# An antibody Fv against a FeoA-like domain

The binder covers a surface loop of the target, the neighbouring strands and the edge of a helix, a patch that mixes aromatic and basic side chains. The target is a ferrous iron transporter FeoA-like domain-containing protein from Bacillota.

Target sequence: MVELSKLKAGEKGKIVSVFLPEETAFRLRILGFSQGREITLLKRSFFSRTFLVATEDGRVGLRRKTAEKILLSAENGSVSGAE

Starting Fv: VH: QVQLQQSGAELVKPGASVKLSCKASGYTFTSYEIYWVKQRPGQGLEWIGEIEPLVGFTNFNEKFKSKATLTVDKSSSTAYMQLSSLTSEDSAVYYCTRMSGEGYWGQGTLVTVSA VL: DIQMTQSPASLSVSVGETVTITCRASENNEKYVAWYQQKQGKSPQLLVYAASKLADGVPSRFSGSGSGTQYSLKINSLQSEDFGSYYCQHGSYESITFGGGTKLEIK

Co-folded model of the target and the binder:
């Protein structure tokens, strides 16, 4: 499992859990961050302050502290523990 | 060929608002954040905030959260900064920049707040 | 936030001299350090990024060094066009902070 904040641009993962206050977790779920949904990290800002994420429902900007609390399972294109 | 072209100087009264523009050209506008920097006369540089232009996500220096509002217009490749409730402390040159390893900066916009 | 203490605040030097400007970070973060030159009435221009890499078109008489909390910009054989102000800059996911600046003047 990996934090969203540790993905490289272009990498994908499926949502395992969101360790955030219920109100924030609910808003994220509406935006496509439900357990089992696939997301892709499109890019991160130059200083890694903003993470731009694609979900089934659109594109979402996240602050680093939020991205650190979203846990993913490895998907295709990711190499689990190898490289 | 990357350019950030900023709007012209502003002379405004205390308590008013002003909206500054930063037009980007020579690259894909939505691929890079736009950062805003303040410089008071004879003083150093101060980061205000940044905007991710694809979805409009913003991050601010806490000092400027209630002062500045950042927006973009993707169709014109233009970033905007609105400064509200102006005081003499807001008299400064304001820069937009991509703050990447290539160092592209706008030419600056002078804002003068005078009674 | 990381504080960048830049020194000296000003220097009076002659063409041909070698100058060193320093910045001290309040924490050992090793994130990103850049150096900018700003001439009177102009926008800042990038000289050095990632502590030691020269920006495109910057003369080789400029060099950056340092790590941890101590960073330096060195100008060998100063030229007349090098007079102006210099700023260090730290950037990270937590903050973007500039040093107070160094005004480089003709002696």
């Amino acid at each position: 499992m990996v934090e969203l904040s540790k993905l490289k641009a272009g990498e994908k993962g499926k949502i395992v859990s969101v360790f955030l206050p219920e109100e924030t977790a609910f808003r994220l779920r509406i935006l496509g961050f439900s357990q089992g949904r696939e997301i892709t990290l499109l890019k991160r800002s130059f200083f890694s302050r903003t993470f731009l994420v694609a979900t089934e429902d659109g594109r979402v900007g996240l602050r680093r502290k939020t991205a650190e609390k979203i846990l993913l399972s490895a998907e295709n294109g990711s190499v689990s523990g190898a490289e | 060929q990357v350019q950030l072209q900023q709007s012209g100087a502003e002379l405004v009264k205390p308590g008013a608002s002003v909206k500054l523009s930063c037009k980007a050209s020579g690259y894909t506008f939505t691929s890079y954040e736009i950062y805003w920097v303040k410089q008071r006369p004879g003083q150093g540089l101060e980061w205000i905030g940044e905007i991710e232009p694809l979805v409009g996500f913003t991050n601010f220096n806490e000092k400027f959260k209630s002062k500045a509002t950042l927006t973009v217009d993707k169709s014109s490749s233009t970033a905007y900064m609105q400064l509200s409730s102006l005081t003499s402390e807001d008299s400064a040159v304001y820069y937009c920049t991509r703050m990447s390893g290539e160092g592209y900066w706008g030419q600056g916009t002078l804002v003068t707040v005078s009674a | 936030d990381i504080q960048m203490t830049q020194s000296p605040a000003s220097l009076s030097v002659s063409v041909g001299e070698t100058v060193t400007i320093t910045c001290r970070a309040s924490e050992n973060n090793e994130k990103y350090v850049a150096w900018y030159q700003q001439k009177q009435g102009k926008s800042p221009q990038l000289l050095v990024y990632a502590a030691s890499k020269l920006a495109d078109g910057v003369p080789s008489r400029f060099s950056g060094s340092g790590s941890g909390t101590q960073y330096s910009l060195k100008i060998n054989s100063l030229q007349s066009e090098d007079f102006g102000s210099y700023y260090c800059q730290h950037g990270s996911y937590e903050s973007i902070t500039f040093g107070g600046g160094t005004k480089l003047e003709i002696k």

Every structure here, and every gain, loss or tie, is a computational estimate, not a measurement. Numbering runs sequentially along each chain and follows no antibody scheme. Binder residues are marked VH or VL. Each step mutates the running best, initially the starting Fv, and is compared with it.

## The CDR3 loops and the target's aromatic loop

Here is the call for step 1, VH M99L: predicted binding is up. VH Met99, in CDR-H3, rests against target Phe47, and leucine does the same. With the partner unchanged, the gain may come from a branched, less flexible side chain fitting the ring at a lower cost in mobility. VH M99L joins the running best.

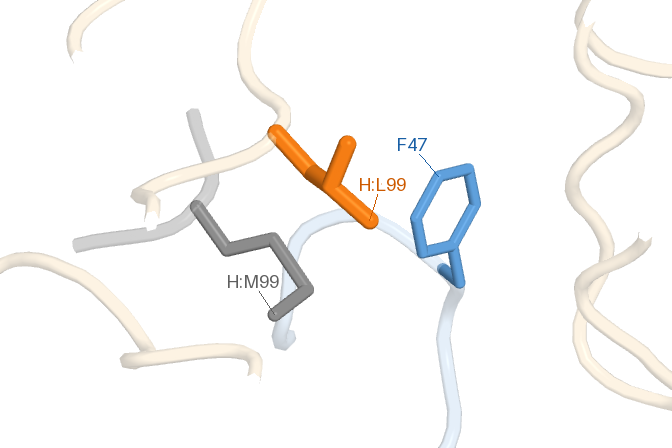
VH M99L beside target Phe47, with the old side chain gray, the new one orange and target residues blue. Throughout, dashed lines are the polar contacts of just the one model drawn; a bond that most other predictions lack is treated as absent in the text.

In step 2, the predicted interaction between the target and the VH L99T/VL G91S variant suffers badly. VH Leu99 lies against target Phe47, which VL Gly91 in CDR-L3 only grazes, and the variant cannot be placed reliably. Two new hydroxyls near the ring may make its surroundings too polar, but neither mutation can be blamed alone.

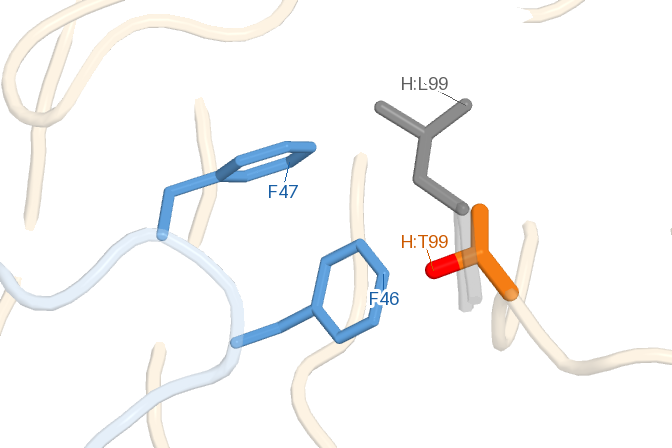
VH L99T, overlaid on the earlier pose, with target Phe46 and Phe47.

Predicted binding with VL G91P, step 3, holds about level. Proline makes fuller contact with target Phe47 than glycine does. VH Glu50 and VH Asn59 gain hydrogen bonds to target Thr50 and the Arg49 backbone respectively, and VH Leu54 reaches target Arg59. However, VH Glu33 and VL Tyr93 lose their bonds to the backbone of target Phe46 and Phe47. The changes appear to cancel, and glycine stays.

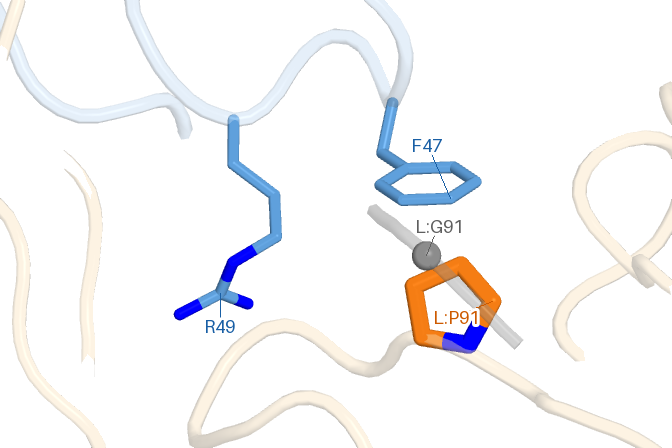
VL G91P with target Phe47 and Arg49, the old binder overlaid on the new pose.

For step 4, VH L99F/VL Y93R, predicted binding is down. VL Tyr93 uses its backbone to hydrogen-bond with target Phe47 and Arg49, and it also leans on target Arg64. The variant has no dependable pose. Arginine could be repelled by those target arginines, or phenylalanine at VH 99 could crowd Phe47; the pair does not separate these explanations.

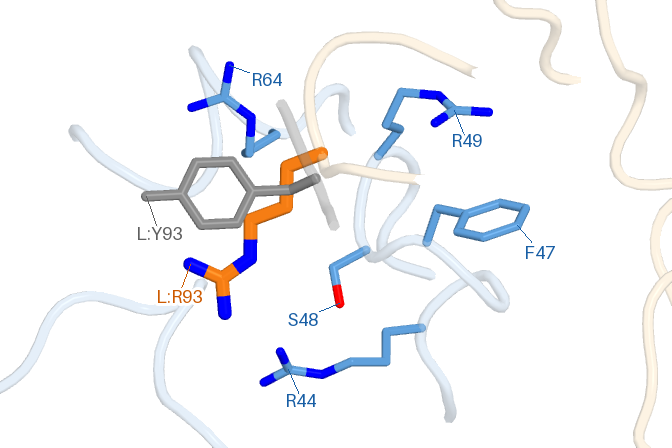
VL Y93R with target Arg44, Phe47, Ser48, Arg49 and Arg64.

The modelled interaction with the VL S92I variant, step 5, suffers severely. In the running best, the backbone of VL Ser92 hydrogen-bonds to target Arg49. Isoleucine has the same backbone groups, yet no clear binding arrangement emerges. Its branched bulk may disturb the CDR-L3 shape that presents them.

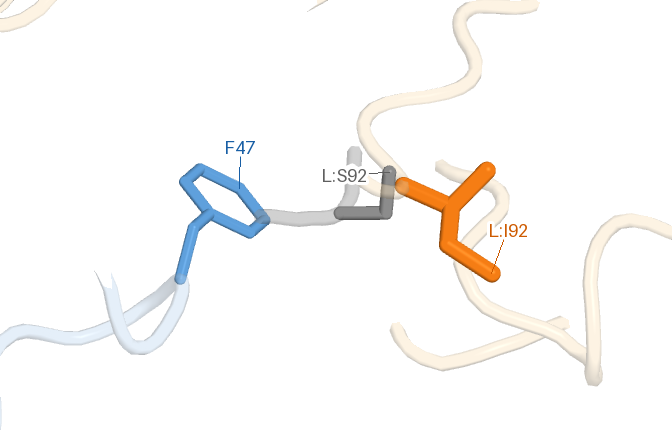
VL S92I, overlaid on the earlier pose, with target Phe47.

## CDR-H2, CDR-H1 and CDR-L1

In step 6, predicted binding with VH V55W is essentially unchanged. Valine in CDR-H2 only brushes target Leu52 and Gly61, whereas tryptophan lies against both and adds Val60. Meanwhile VH Glu52 loses its salt bridge to target Lys43, which may offset the extra nonpolar contact. Valine is kept.

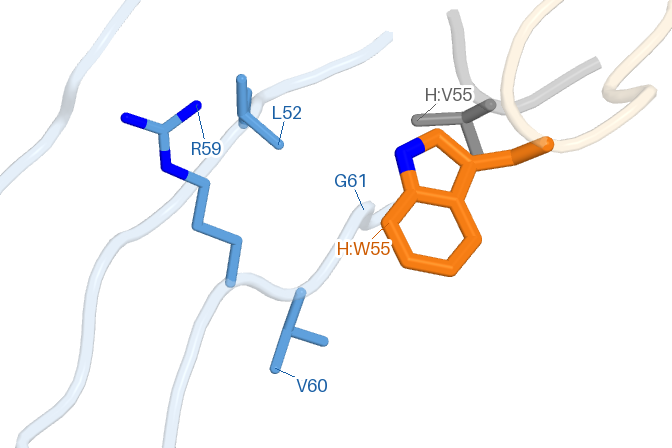
VH V55W with target Leu52, Arg59, Val60 and Gly61.

The call for step 7, VH Y35N, is that predicted binding drops sharply. VH Tyr35, in CDR-H1, sets its ring against target Phe47. Asparagine is shorter and polar, and the model finds no convincing complex. The likely cost is the loss of a broad aromatic surface beside the target ring.

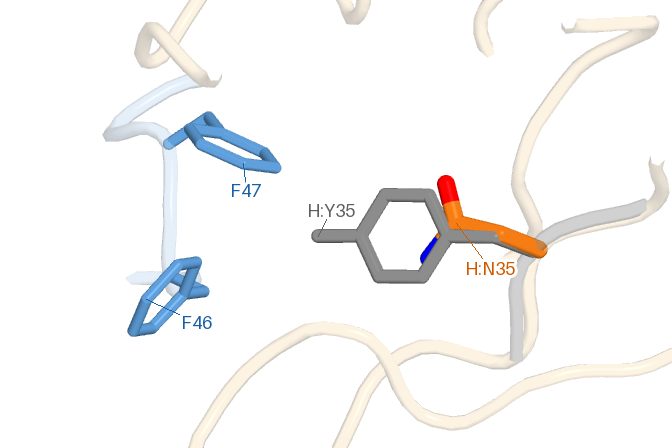
VH Y35N, overlaid on the earlier pose, with target Phe46 and Phe47.

In step 8, the computed interaction between the target and the VH N59E variant suffers heavily. VH Asn59 lies against target Arg49, so an acid might seem a natural fit, but the variant's position is uncertain. That arginine already forms a salt bridge with VH Glu50. A second carboxylate nearby may repel the first or be costly to bury.

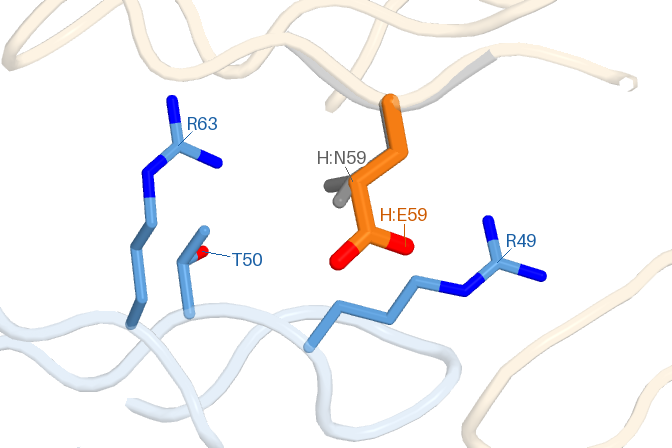
VH N59E, overlaid on the earlier pose, with target Arg49, Thr50 and Arg63.

Predicted binding with VH T30L, step 9, holds roughly steady. In the running best, this CDR-H1 threonine has only a marginal contact with target Lys43, and leucine makes no lasting contact at all. The side chain seems too peripheral to matter much, and threonine remains.

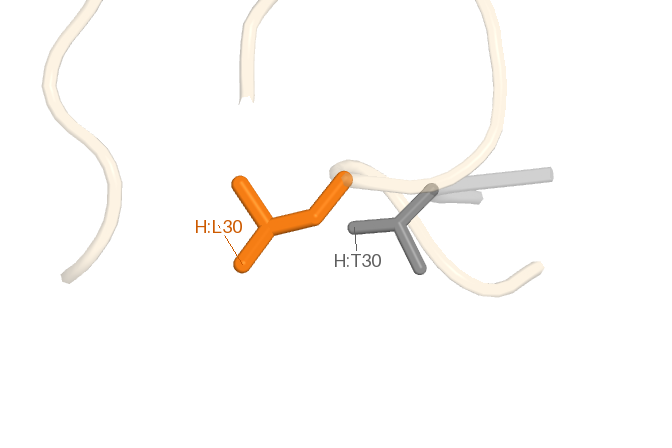
Close-up of VH T30L, with no target residue near enough to draw.

For step 10, VH E50H/VL Y32E, predicted binding is far down. VH Glu50 lies along target Arg49 and pairs with its charge, while VL Tyr32 in CDR-L1 covers target Phe46 and Phe47. The variant yields no trustworthy pose. Histidine removes the negative partner of the arginine, and glutamate puts a charge beside two nonpolar rings; either or both could be responsible.

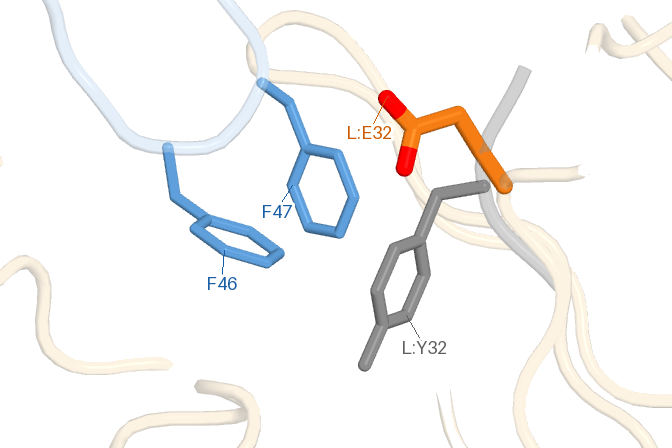
VL Y32E, overlaid on the earlier pose, with target Phe46 and Phe47.

The predicted interaction with the VH L54E variant, step 11, benefits. VH Leu54 rests on target Leu52. Glutamate keeps that contact, presumably through its methylene groups, and adds a salt bridge to target Arg59. Unlike the acid at VH 59, this one meets an arginine with no existing salt bridge to the binder, which may explain the difference. VH L54E is carried forward alongside VH M99L.

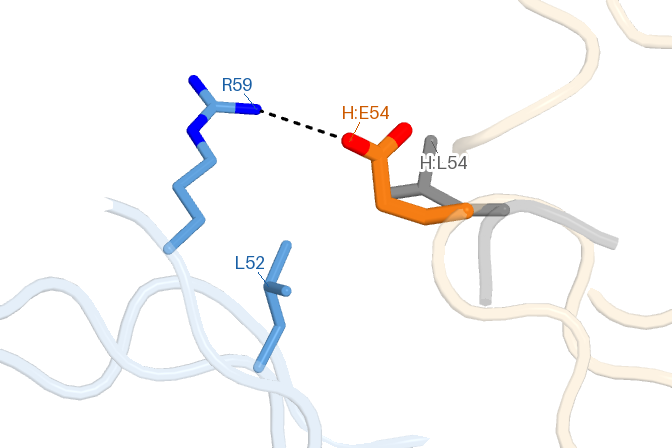
VH L54E with target Leu52 and Arg59.

## CDR-L3 and CDR-H3 beside the phenylalanines

In step 12, predicted binding with VL I96Q worsens. VL Ile96 sits against target Phe47 and Arg49, whereas glutamine keeps no consistent contact with the target. VH Leu99 picks up target Phe46, but apparently this does not compensate. A compact hydrophobic side chain seems to suit this CDR-L3 position better than a flexible amide.

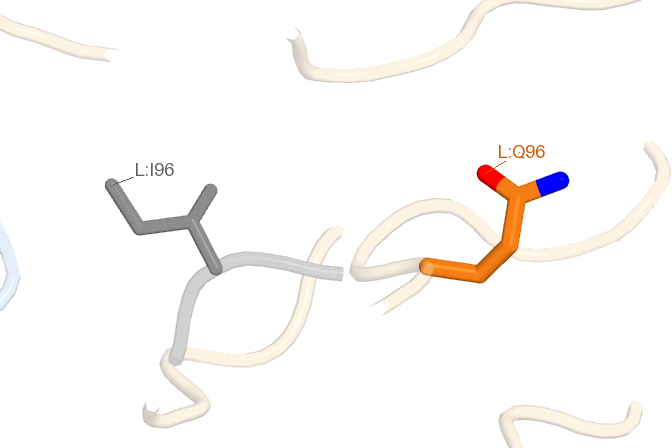
VL I96Q, with the old binder overlaid on the new pose and no target residue near enough to draw.

The call for step 13, VH S100N, is that predicted binding is about flat. Serine in CDR-H3 just reaches target Phe46, and asparagine contacts it more fully. A polar amide probably gains little from lying on a phenyl ring, and serine is retained.

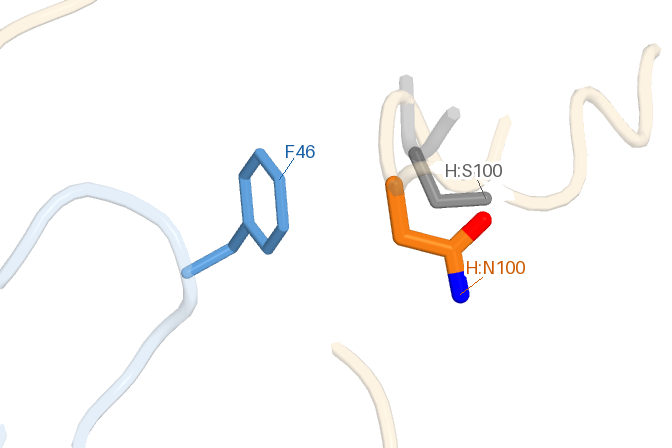
VH S100N with target Phe46.

## VH contacts with the strands and loop

In step 14, the modelled interaction between the target and the VH F57Y variant suffers greatly. VH Phe57, in CDR-H2, spans target Thr50, Gly61, Leu62 and Arg63. Tyrosine adds only a hydroxyl, yet the complex is no longer well defined. There may be no room or hydrogen-bond partner for that group against the strands.

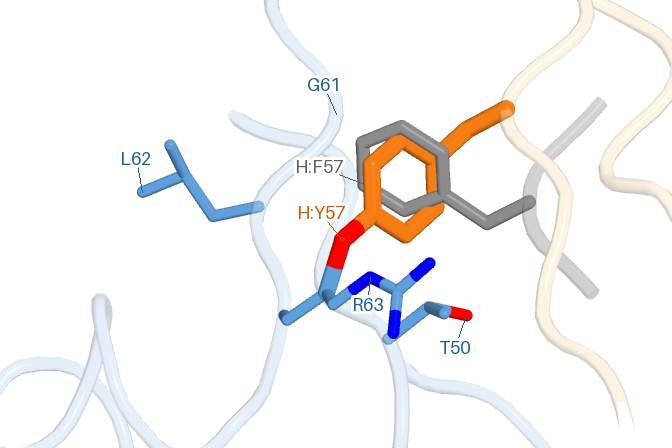
VH F57Y with target Thr50, Gly61, Leu62 and Arg63.

Predicted binding with VH T58Q, step 15, worsens markedly. VH Thr58 hydrogen-bonds to target Arg63 through its backbone, and the variant has no reliable placement. The contacts do not explain this, since glutamine could make the same bond. Possibly threonine's branching restrains the backbone in a way that glutamine does not.

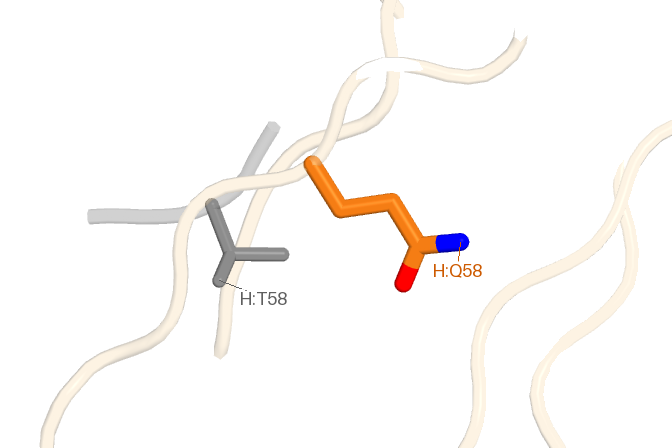
Close-up of VH T58Q, with no target residue near enough to draw.

For step 16, VH Y35K, predicted binding falls steeply. Lysine replaces the ring beside target Phe47 with a flexible, charged chain, and no firm pose results. Its positive charge may also be unwelcome near this basic patch. Together with VH Y35N, this suggests that the tyrosine ring is what the site needs.

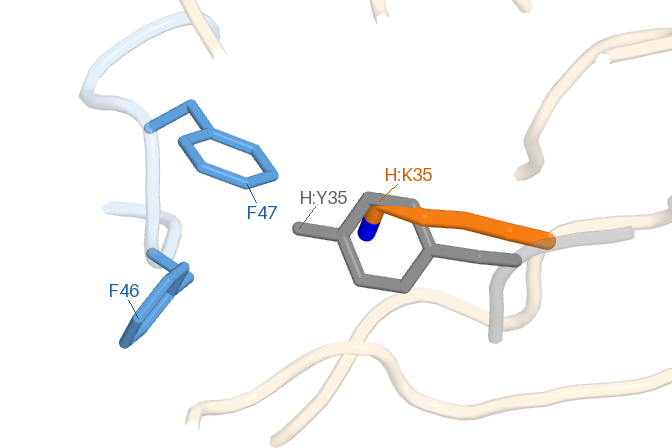
VH Y35K, overlaid on the earlier pose, with target Phe46 and Phe47.

The predicted interaction with the VH F57L/T58P variant, step 17, benefits. Leucine gives up the phenylalanine's contact with target Thr50 but keeps Gly61, Leu62 and Arg63, and proline preserves the backbone bond to Arg63. VH Asn59 now hydrogen-bonds to target Thr50, VH Val55 settles onto target Leu52, and the backbone of VL Glu94 bonds to target Arg49 while that of VL Ser92 lets go.

A smaller nonpolar residue at VH 57 and a rigid one at VH 58 may seat the loop better, which would fit steps 14 and 15. Neither mutation is tested alone, so the credit belongs to the pair, and both enter the running best.

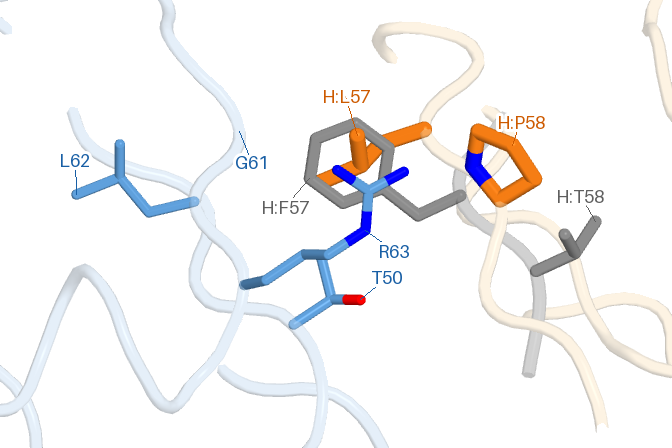
VH F57L/T58P with target Thr50, Gly61, Leu62 and Arg63.

In step 18, predicted binding with VH G101S stays about the same. The CDR-H3 glycine skims target Phe46, and serine has no persistent target contact. Little seems to be at stake in this exchange, and glycine stays.

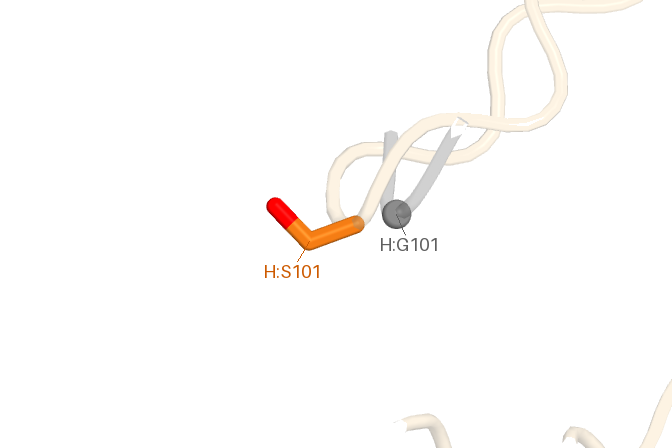
Close-up of VH G101S, with no target residue near enough to draw.

## The resulting interface

The best design overall carries VH L54E/F57L/T58P/M99L and an unchanged VL. It is predicted to bind far better than the starting Fv, although its modelled interface is only moderately certain.

Final Fv: VH: QVQLQQSGAELVKPGASVKLSCKASGYTFTSYEIYWVKQRPGQGLEWIGEIEPEVGLPNFNEKFKSKATLTVDKSSSTAYMQLSSLTSEDSAVYYCTRLSGEGYWGQGTLVTVSA VL: DIQMTQSPASLSVSVGETVTITCRASENNEKYVAWYQQKQGKSPQLLVYAASKLADGVPSRFSGSGSGTQYSLKINSLQSEDFGSYYCQHGSYESITFGGGTKLEIK

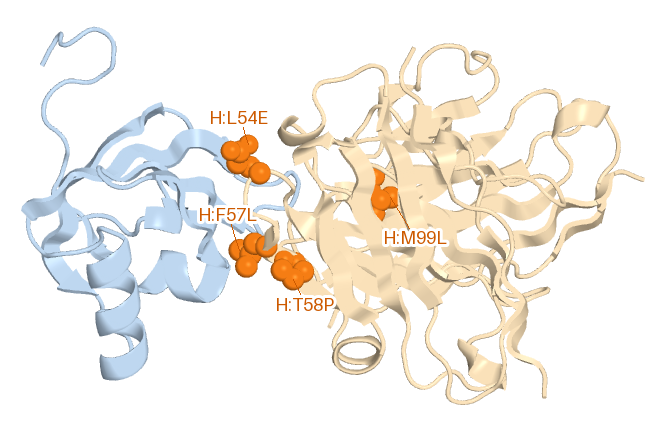
The final complex, with the target pale blue, the binder pale orange and side chains that differ from the start as orange spheres.

## What the target wants

The predictions favor aromatic and nonpolar surroundings for target Phe46 and Phe47: tyrosine at VH 35, isoleucine at VL 96 and leucine in preference to methionine at VH 99. VL Tyr32 and VL Tyr93 also contact this loop, though each is mutated only as part of a pair.

For the target's basic residues, they favor well-placed acids. VH Glu54 pairs with Arg59, VH Glu50 with Arg49, and VH Glu33 and Glu52 with Lys43; only VH Glu54 is supported by a single mutation. Along target Gly61 to Arg63, the preferred combination is VH Leu57 with VH Pro58, giving nonpolar contact and a backbone hydrogen bond.

The predictions argue against polar or charged replacements at VH 35 and VL 96, another acid at VH 59, tyrosine at VH 57, glutamine at VH 58 and branched bulk at VL 92. Added contact alone, as at VL 91, VH 55 and VH 100, brings no clear predicted gain, particularly when an existing hydrogen bond or salt bridge is lost with it.